Target, the regulatory protein RecX (the sequence may be one domain of it): MTSRGMSSPRPAGDGASDPHDVARAIVLQQLTMAPRSRRHLEDKLVAKGCDEQVSKVVLDRMQDVGLVDDAAYAGMLVRSQQVGRGLARRALAQELRRKGVDDDVAQEALEQIDDESERARAHALVAKKMRSMHGLDALVQTRRLAGMLARKGYSSSMSWSVIREAVADAPEHQRD
Starting design, a 79-residue minibinder: SDDDDIFYLLIDDDGNQYKVTYDDLKDVIKESDELSNEDEEDLEDKGDDFGYELLDEGKSLEEIIEELIEFLKELIKNR

Modelled complex:
């Protein structure tokens, strides 16, 4: 039979709850849901009405203990977006900026990108897109593929190389 | 303008370029942030195809942007 020796009811928490504990709880809840940049967490704390200096102290501490790490976040985002969306360097840079990663941190993460793996992704993207463009003229296919690779952040030279090969080799453009 | 602001680049049969920027689609892009990478890629690909349908119909860039916004919002809502 459990003892009823614990105090109950306890006094309700007053409005003097430590603001650092409130901000900390918000940050931990956000990080449980998904990896976040420091800027995203700052914006969330502002939206919740947390004091700016309290937020800074909490987030600085979270960085010190490794729970907030924009370099690790940037590396994870780069790999995730490359695999899931086929993004190349230029589009990854824009995505990192949109997610609140500072330019110097983003640039460090982007330096790890291998040109050969980017080219391989461009080939895969083009091969996939070509399957939905059967029946279009080669010039139309070329232009649409150029637009797609441009928005995904591929350089003009890499795009042209990949597109020219894919369109030239497409079965619908071969004679019997 | 710089290439960092382009969300879609549509190129018609004459080689004319129609640039849809992140700012043009900012509300849709914000809504799409909750999607998985696979769903976001599918959304973007379908938007690209729809953009070309509108371009083939002779729509202006302004009309394409307006219709893309509604098309993409509907895709997000119905997924």
């Amino acid at each position: 039979m459990t003892s009823r020796g614990m105090s109950s009811p306890r006094p309700a928490g007053d409005g003097a709850s430590d603001p650092h504990d409130v901000a900390r709880a918000i940050v931990l809840q956000q990080l449980t849901m998904a990896p976040r940049s420091r800027r995203h967490l700052e914006d969330k704390l502002v939206a919740k009405g947390c004091d700016e200096q309290v937020s800074k102290v909490v987030l600085d501490r979270m960085q010190d203990v490794g729970l907030v790490d924009d370099a690790a976040y940037a590396g994870m985002l780069v790999r995730s977006q490359q695999v899931g969306r086929g993004l190349a360097r230029r589009a990854l840079a824009q995505e990192l900026r949109r997610k609140g990663v500072d330019d110097d941190v983003a640039q460090e993460a982007l330096e790890q990108i291998d040109d050969e793996s980017e080219r391989a992704r461009a080939h895969a993207l083009v091969a996939k897109k070509m399957r939905s463009m059967h029946g279009l003229d080669a010039l139309v296919q070329t232009r649409r593929l150029a637009g797609m690779l441009a928005r995904k952040g591929y350089s003009s030279s890499m795009s042209w190389s990949v597109i020219r090969e894919a369109v030239a080799d497409a079965p619908e453009h071969q004679r019997d | 303008s710089d290439d960092d602001d382009i969300f879609y680049l549509l190129i018609d049969d004459d080689g004319n370029q129609y640039k849809v920027t992140y700012d043009d689609l900012k509300d849709v892009i914000k809504e799409s942030d909750e999607l998985s990478n696979e769903d976001e890629e599918d959304l973007e690909d379908k938007g690209d195809d729809f953009g070309y349908e509108l371009l083939d119909e002779g729509k202006s860039l302004e009309e394409i942007i307006e219709e893309l916004i509604e098309f993409l919002k509907e895709l997000i809502k119905n997924r």

Structures and outcomes here are all computed, not measured; the effects described are plausible predictions that no experiment has checked.

The first round makes two substitutions in the starting design, Asp13→Glu and Glu40→Leu. Binding to the target under this pair is predicted to be preserved, at about the same level. Asp13 sits in the loop after the binder's first strand, where its backbone hydrogen-bonds to the target's Arg143. Glu13 only grazes that arginine, while the backbone of neighboring Asp12 picks up a bond to it. On helix 2, Glu40 lies against the target's Arg85 and forms a salt bridge with it; Leu40 keeps the contact but loses the charge pairing. The retained contact may be enough here. The starting design remains the running best.

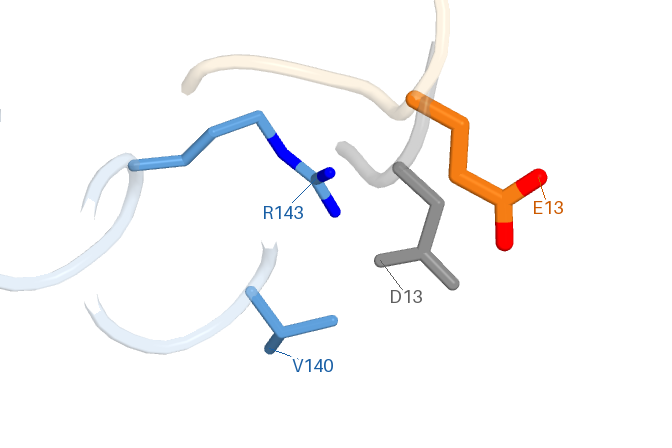
Asp13→Glu in close-up, with the old side chain in gray, the new one in orange and the target's Val140 and Arg143 in blue. The close-ups each come from a single predicted structure, whose polar contacts are dashed; a bond that most other predictions lack is treated as absent in the text.

The next round combines Ile11→Thr on strand 1 with Tyr22→Gly on helix 1. As a variant of the running best, the double mutant is predicted to be a far weaker binder of the target. Thr11 still rests against the target's Arg143, as Ile11 does. Tyr22 covers the target's Arg98, and Gly22 leaves that contact empty. New contacts from the binder's Asn37, Glu44 and Asp48 to Arg85, Lys152 and Arg151 don't make up the difference. Glycine has no side chain to replace the tyrosine ring, which probably contributes, though the round can't separate the two substitutions. Neither is kept.

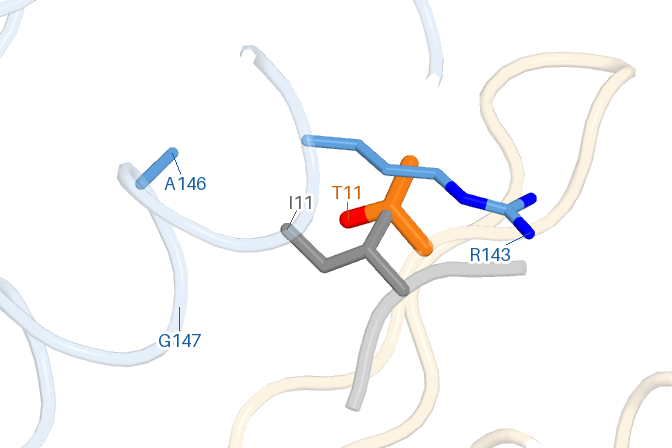
Close-up of Ile11→Thr with the target's Arg143, Ala146 and Gly147.

Asp4→Ser, in the loop near the binder's start, is paired with Asp45→Glu on helix 2. Entry for this pair: relative to the running best, predicted binding deteriorates. Asp4 has only a light touch on the target's Arg90 and Gln94, and Ser4 has no lasting contact. Asp45 forms a salt bridge with the target's Lys129, which Glu45 does not hold. The charge is the same, so the longer side chain may simply fit this spot less well. The running best is unchanged.

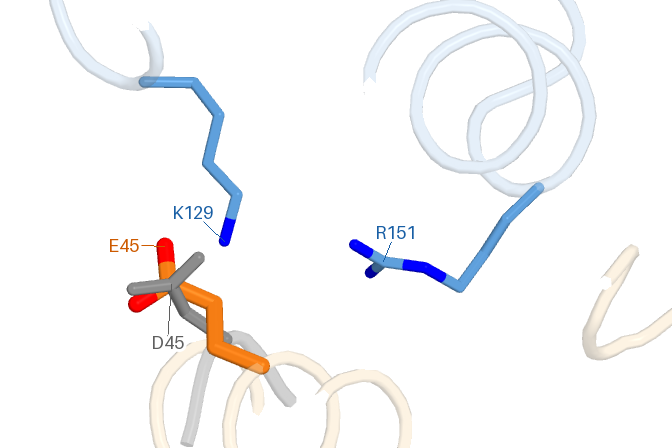
Close-up of Asp45→Glu with the target's Lys129 and Arg151.

Here strand 1 takes Ile11→Trp and helix 2 takes Tyr52→Lys. For this pair, predicted binding to the target is much lower. Before the change, Ile11 lies against the target's Arg143 and Tyr52 against its Arg144. Afterwards the model can't place the binder with confidence, so the new contacts can't be read. One plausible problem is that Lys52 brings a positive charge toward an arginine, but Trp11 is also far bulkier than isoleucine, and the round tests them only together. Both are dropped.

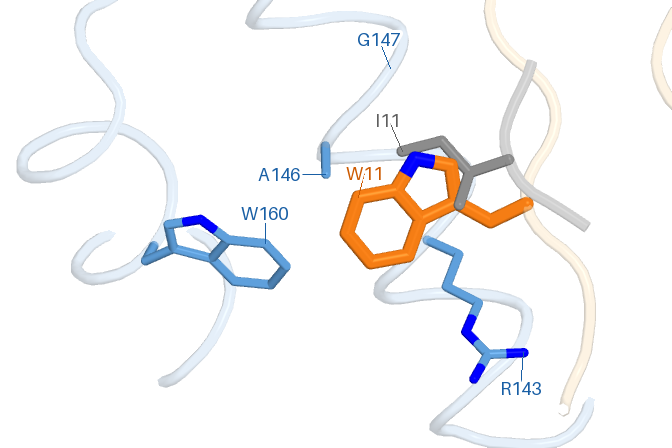
Close-up of Ile11→Trp with the target's Arg143, Ala146, Gly147 and Trp160.

Two acidic residues of helix 2 change in this round: Glu44→Lys and Asp48→Glu. Per the model, the pair probably impairs recognition of the target severely. Glu44 bridges the target's Arg85 and Arg151, while Asp48 pairs with its Lys129. With both substitutions, no reliable placement emerges. Lys44 would put a positive charge where two arginines were being neutralized, a likely source of repulsion; the share due to Glu48 is unknown. The running best stands.

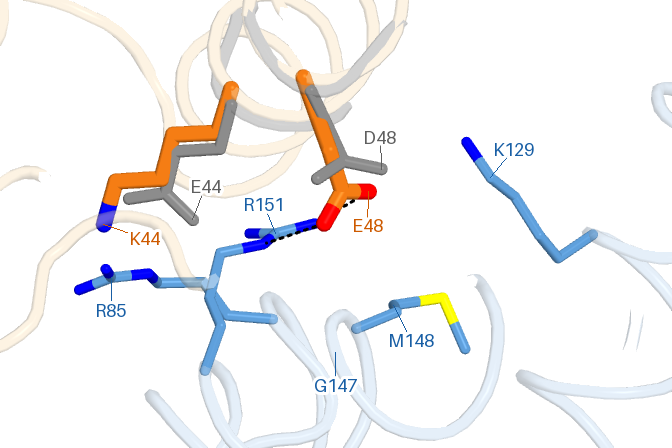
Close-up of Glu44→Lys and Asp48→Glu with the target's Arg85, Lys129, Gly147, Met148 and Arg151.

Positions 11 and 52 are changed again, this time as Ile11→Asp and Tyr52→Gln. Binding to the target under this pair is predicted to be badly impaired. The binder shifts on the target's surface. Asp11 makes no lasting contact, whereas Gln52 still lies against the target's Arg144. Asp48 gains a salt bridge with Arg151, but Asp45 loses its own with Lys129. A charged aspartate is a poor stand-in for isoleucine's nonpolar surface, which may be part of the reason. The design goes back to Ile11 and Tyr52.

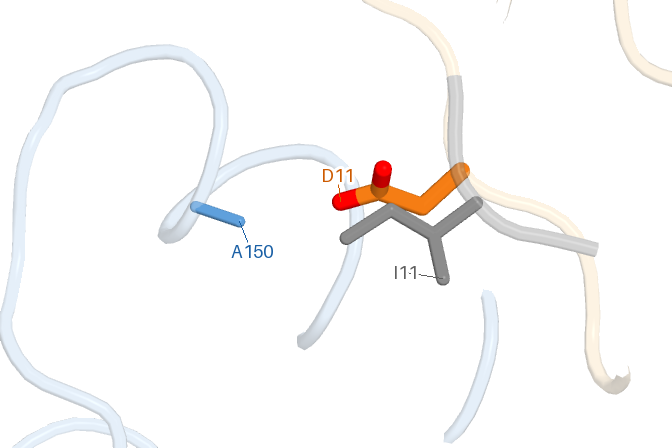
Close-up of Ile11→Asp, with the old binder laid onto the new pose, and the target's Ala150.

This round joins Leu9→Phe on strand 1 to Tyr22→His on helix 1. As a variant of the running best, the double mutant is predicted to be an about equally effective binder of the target. Leu9 rests against the target's Gly147; Phe9 does too, and also reaches Ala150. His22 stays against Arg98, where Tyr22 was. Both replacements keep a ring or nonpolar surface in place, which fits the small change. With no clear gain, neither is carried forward.

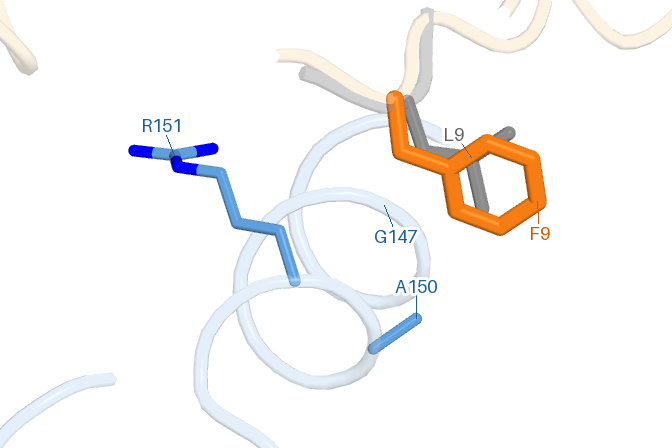
Close-up of Leu9→Phe with the target's Gly147, Ala150 and Arg151.

Two more acids on helix 2 are replaced, Glu44→Ser and Asp49→Val. Entry for this pair: relative to the running best, predicted binding deteriorates sharply. Glu44 bridges the target's Arg85 and Arg151, and Asp49 pairs with Lys129. The model finds no dependable pose for the variant. Both substitutions remove a negative charge facing basic residues, which probably weakens the attraction, though their separate effects are unknown. The acids stay.

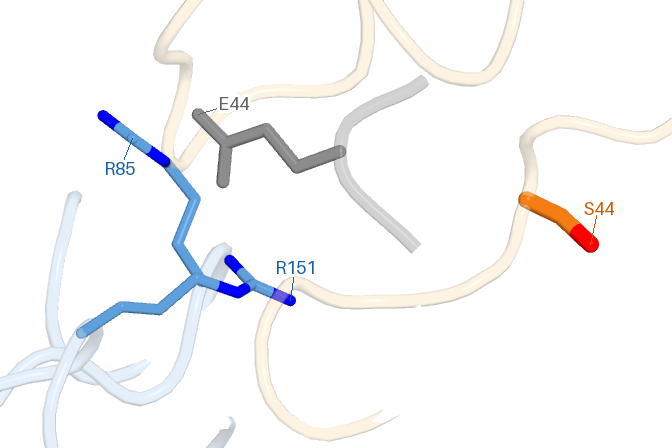
Close-up of Glu44→Ser, with the variant laid onto the earlier design's pose, and the target's Arg85 and Arg151.

Asp4→Asn in the early loop comes with Glu40→Arg on helix 2. For this pair, predicted binding to the target is higher. Asn4 gives up the slight contact Asp4 had with the target's Arg90 and Gln94. Arg40 loses the salt bridge Glu40 made with Arg85 and now sits near two like charges, Arg85 and Arg98. It still lies along Arg85, however, and forms a salt bridge with the target's Glu95; the binder's Asn37 also settles against Arg85. The new pairing with Glu95 may outweigh the crowding of positive charge, but Asn4 isn't tested separately. Both substitutions are kept, giving a new running best.

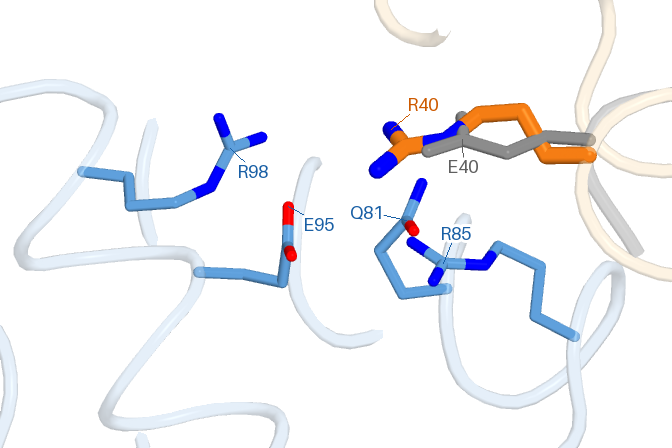
Close-up of Glu40→Arg with the target's Gln81, Arg85, Glu95 and Arg98.

On top of Asn4 and Arg40, this round adds Phe7→Gln on strand 1 and Asp56→Trp toward the end of helix 2. Per the model, the pair probably impairs recognition of the target, and by a wide margin. In the running best, Phe7 makes only slight contact with the target's Arg151, and Asp56 only slight contact with its Arg144. The variant has no pose that can be trusted. Losing such light contacts doesn't explain so large a drop, and the cause stays open. Phe7 and Asp56 remain.

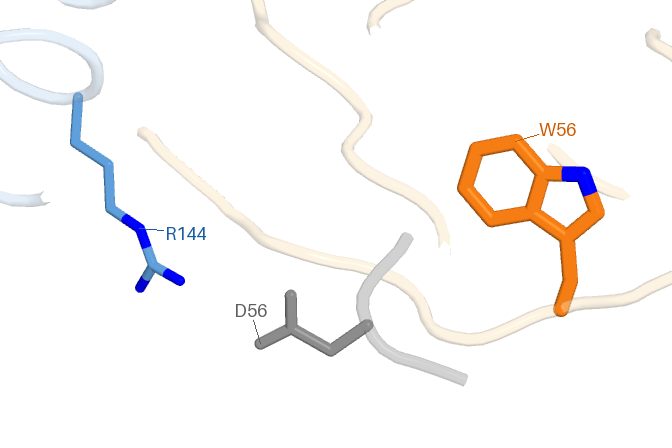
Close-up of Asp56→Trp, with the variant laid onto the earlier design's pose, and the target's Arg144.

Strand 1 is trimmed at two places, Leu9→Gly and Ile11→Val. Binding to the target under this pair is predicted to be impaired. Leu9 rests against the target's Gly147 and Ala150, and Gly9 keeps only a trace of contact with Gly147. Val11 still covers Arg143, with a backbone hydrogen bond to it as well, and Phe7 moves against Arg151. Since position 11 holds its contact, the missing side chain at position 9 is the likelier weakness, though this isn't isolated. Neither substitution is kept.

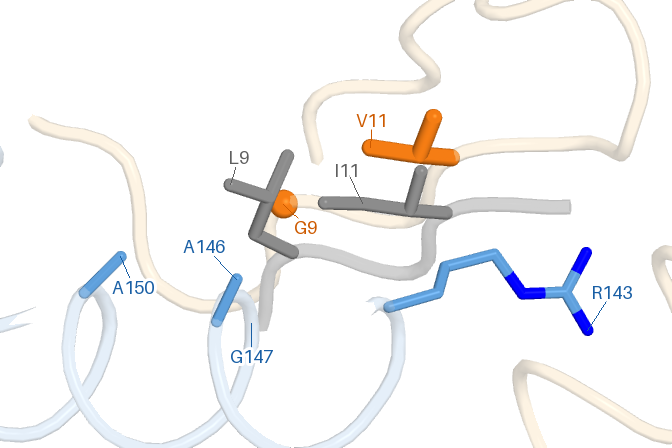
Close-up of Ile11→Val and Leu9→Gly with the target's Arg143, Ala146, Gly147 and Ala150.

Tyr8→Asp on strand 1 is tried with Asp13→Tyr in the following loop. As a variant of the running best, the double mutant is predicted to be a far weaker binder of the target. Tyr8 lies against the target's Arg151, while Asp8 has only faint contact with Arg151 and Gly147. Tyr13 loses the backbone hydrogen bond that Asp13 makes to Arg143. The whole pose moves, and Leu9, Ile11 and Tyr22 lose contacts with Gly147, Arg143 and Gln94. Loss of the broad aromatic surface at position 8 may contribute. The running best is unaltered.

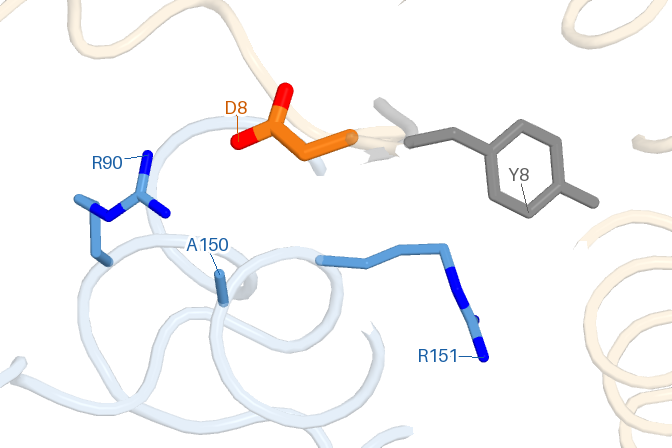
Close-up of Tyr8→Asp with the target's Arg90, Ala150 and Arg151.

Helix 2 now takes Asp48→Gln and Tyr52→Phe. Entry for this pair: relative to the running best, predicted binding improves. Asp48 has only marginal contact with the target's Lys129. Gln48's side chain hydrogen-bonds to the backbone of Arg144 and Met148 and to Arg151, and it rests against Gly147 and Met148. Phe52 covers both Arg143 and Arg144, where Tyr52 covered only Arg144. Nearby, Glu41 gains salt bridges with Arg85 and Arg151, and Glu44 settles against Arg151, while Leu9 lets go of Gly147. The polar, uncharged glutamine seems well suited to exposed backbone, but credit can't be divided between the two. Both join Asn4 and Arg40 in the new running best.

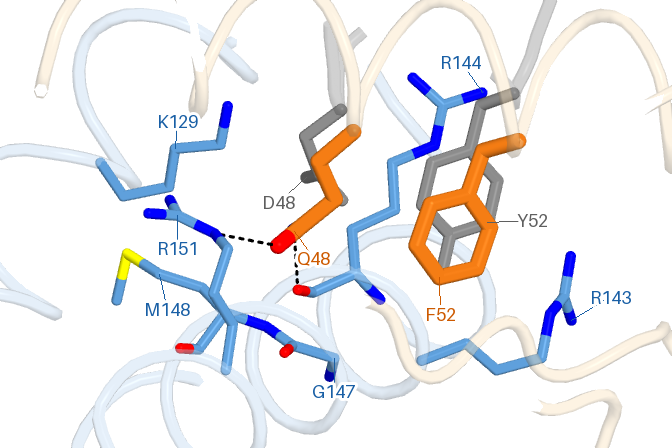
Close-up of Asp48→Gln and Tyr52→Phe with the target's Lys129, Arg143, Arg144, Gly147, Met148 and Arg151.

Asp45→Lys is combined with Phe52→Tyr, which restores the earlier residue at position 52. For this pair, predicted binding to the target is far lower. Asp45 forms salt bridges with the target's Lys129 and Arg151, and Phe52 covers Arg143 and Arg144. The variant can't be placed confidently. Because Tyr52 served in earlier designs, the reversed charge at position 45 is the likelier culprit, though it isn't tested alone. Asp45 and Phe52 stay.

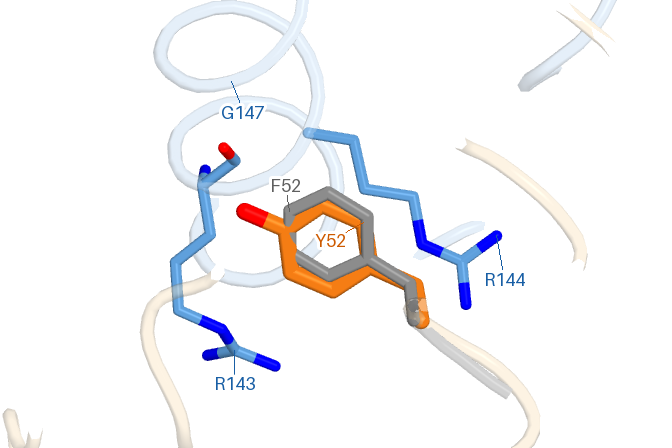
Close-up of Phe52→Tyr, with the variant laid onto the earlier design's pose, and the target's Arg143, Arg144 and Gly147.

This round pairs Leu9→Val on strand 1 with Glu41→Val on helix 2. Per the model, the pair probably leaves recognition of the target intact, at about the same level. Val9 stays against the target's Ala150, as Leu9 did. Glu41 has salt bridges with Arg85, Arg151 and Lys152; Val41 only lies against Arg85. Glu44 also loses its contacts with Arg151, and Asp56 its salt bridge with Arg144. In return, Asp2 pairs with Arg97 and Ile11 reaches Ala146, which may balance the losses. Neither substitution is adopted.

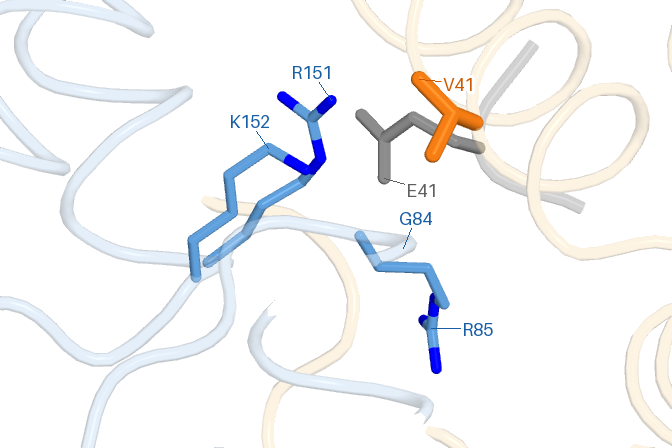
Close-up of Glu41→Val with the target's Gly84, Arg85, Arg151 and Lys152.

The overall best is therefore the starting design with Asp4→Asn, Glu40→Arg, Asp48→Gln and Tyr52→Phe. It is predicted to bind far better than the start, through an interface the model places with confidence.

Final design: SDDNDIFYLLIDDDGNQYKVTYDDLKDVIKESDELSNEDREDLEDKGQDFGFELLDEGKSLEEIIEELIEFLKELIKNR

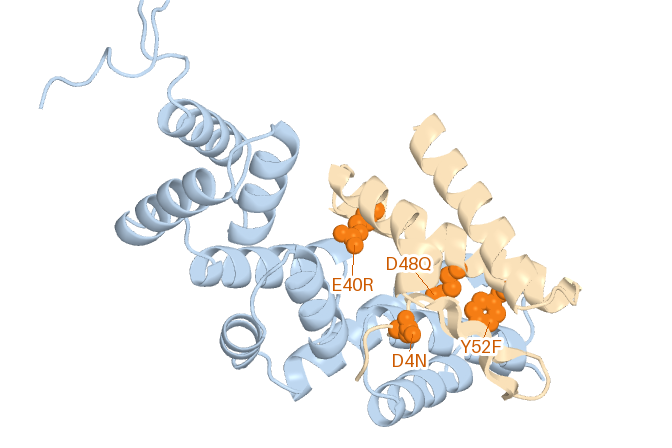
The whole final complex, with the target in pale blue, the binder in pale orange and the side chains that differ from the start as orange spheres.

This target presents a largely basic helical surface, and the predictions favor a binder that meets it with well-placed acids on helix 2. Glu44, Asp45 and Asp49 face Arg85, Arg151 and Lys129. Every change tried at these positions lowers predicted binding, though always alongside another substitution; even Glu at 45 does worse. Asp33 pairs with Arg98 and Lys99 but is never varied. More acid isn't always better: Arg40 can use Glu95, Gln48 can use the target's backbone, and Val41 appears tolerable.

Between the charges, the predictions favor nonpolar or aromatic cover. Position 52 wants an aromatic ring, Phe or Tyr, over Arg143 and Arg144; the pairs containing Lys or Gln there fare far worse. Position 22 accepts Tyr or His against Arg98, but probably not Gly. Position 9 accepts Leu, Phe or Val, while Gly looks too small. Position 11 is best left as Ile: Thr, Trp and Asp all appear in much weaker pairs, and Val keeps the contact but is tested only beside Gly9. Tyr8 is worth keeping against Arg151. What to avoid, above all, is positive charge at 44, 45 or 52 and the loss of side chains that cover the arginines, with the caution that no substitution here is tested alone.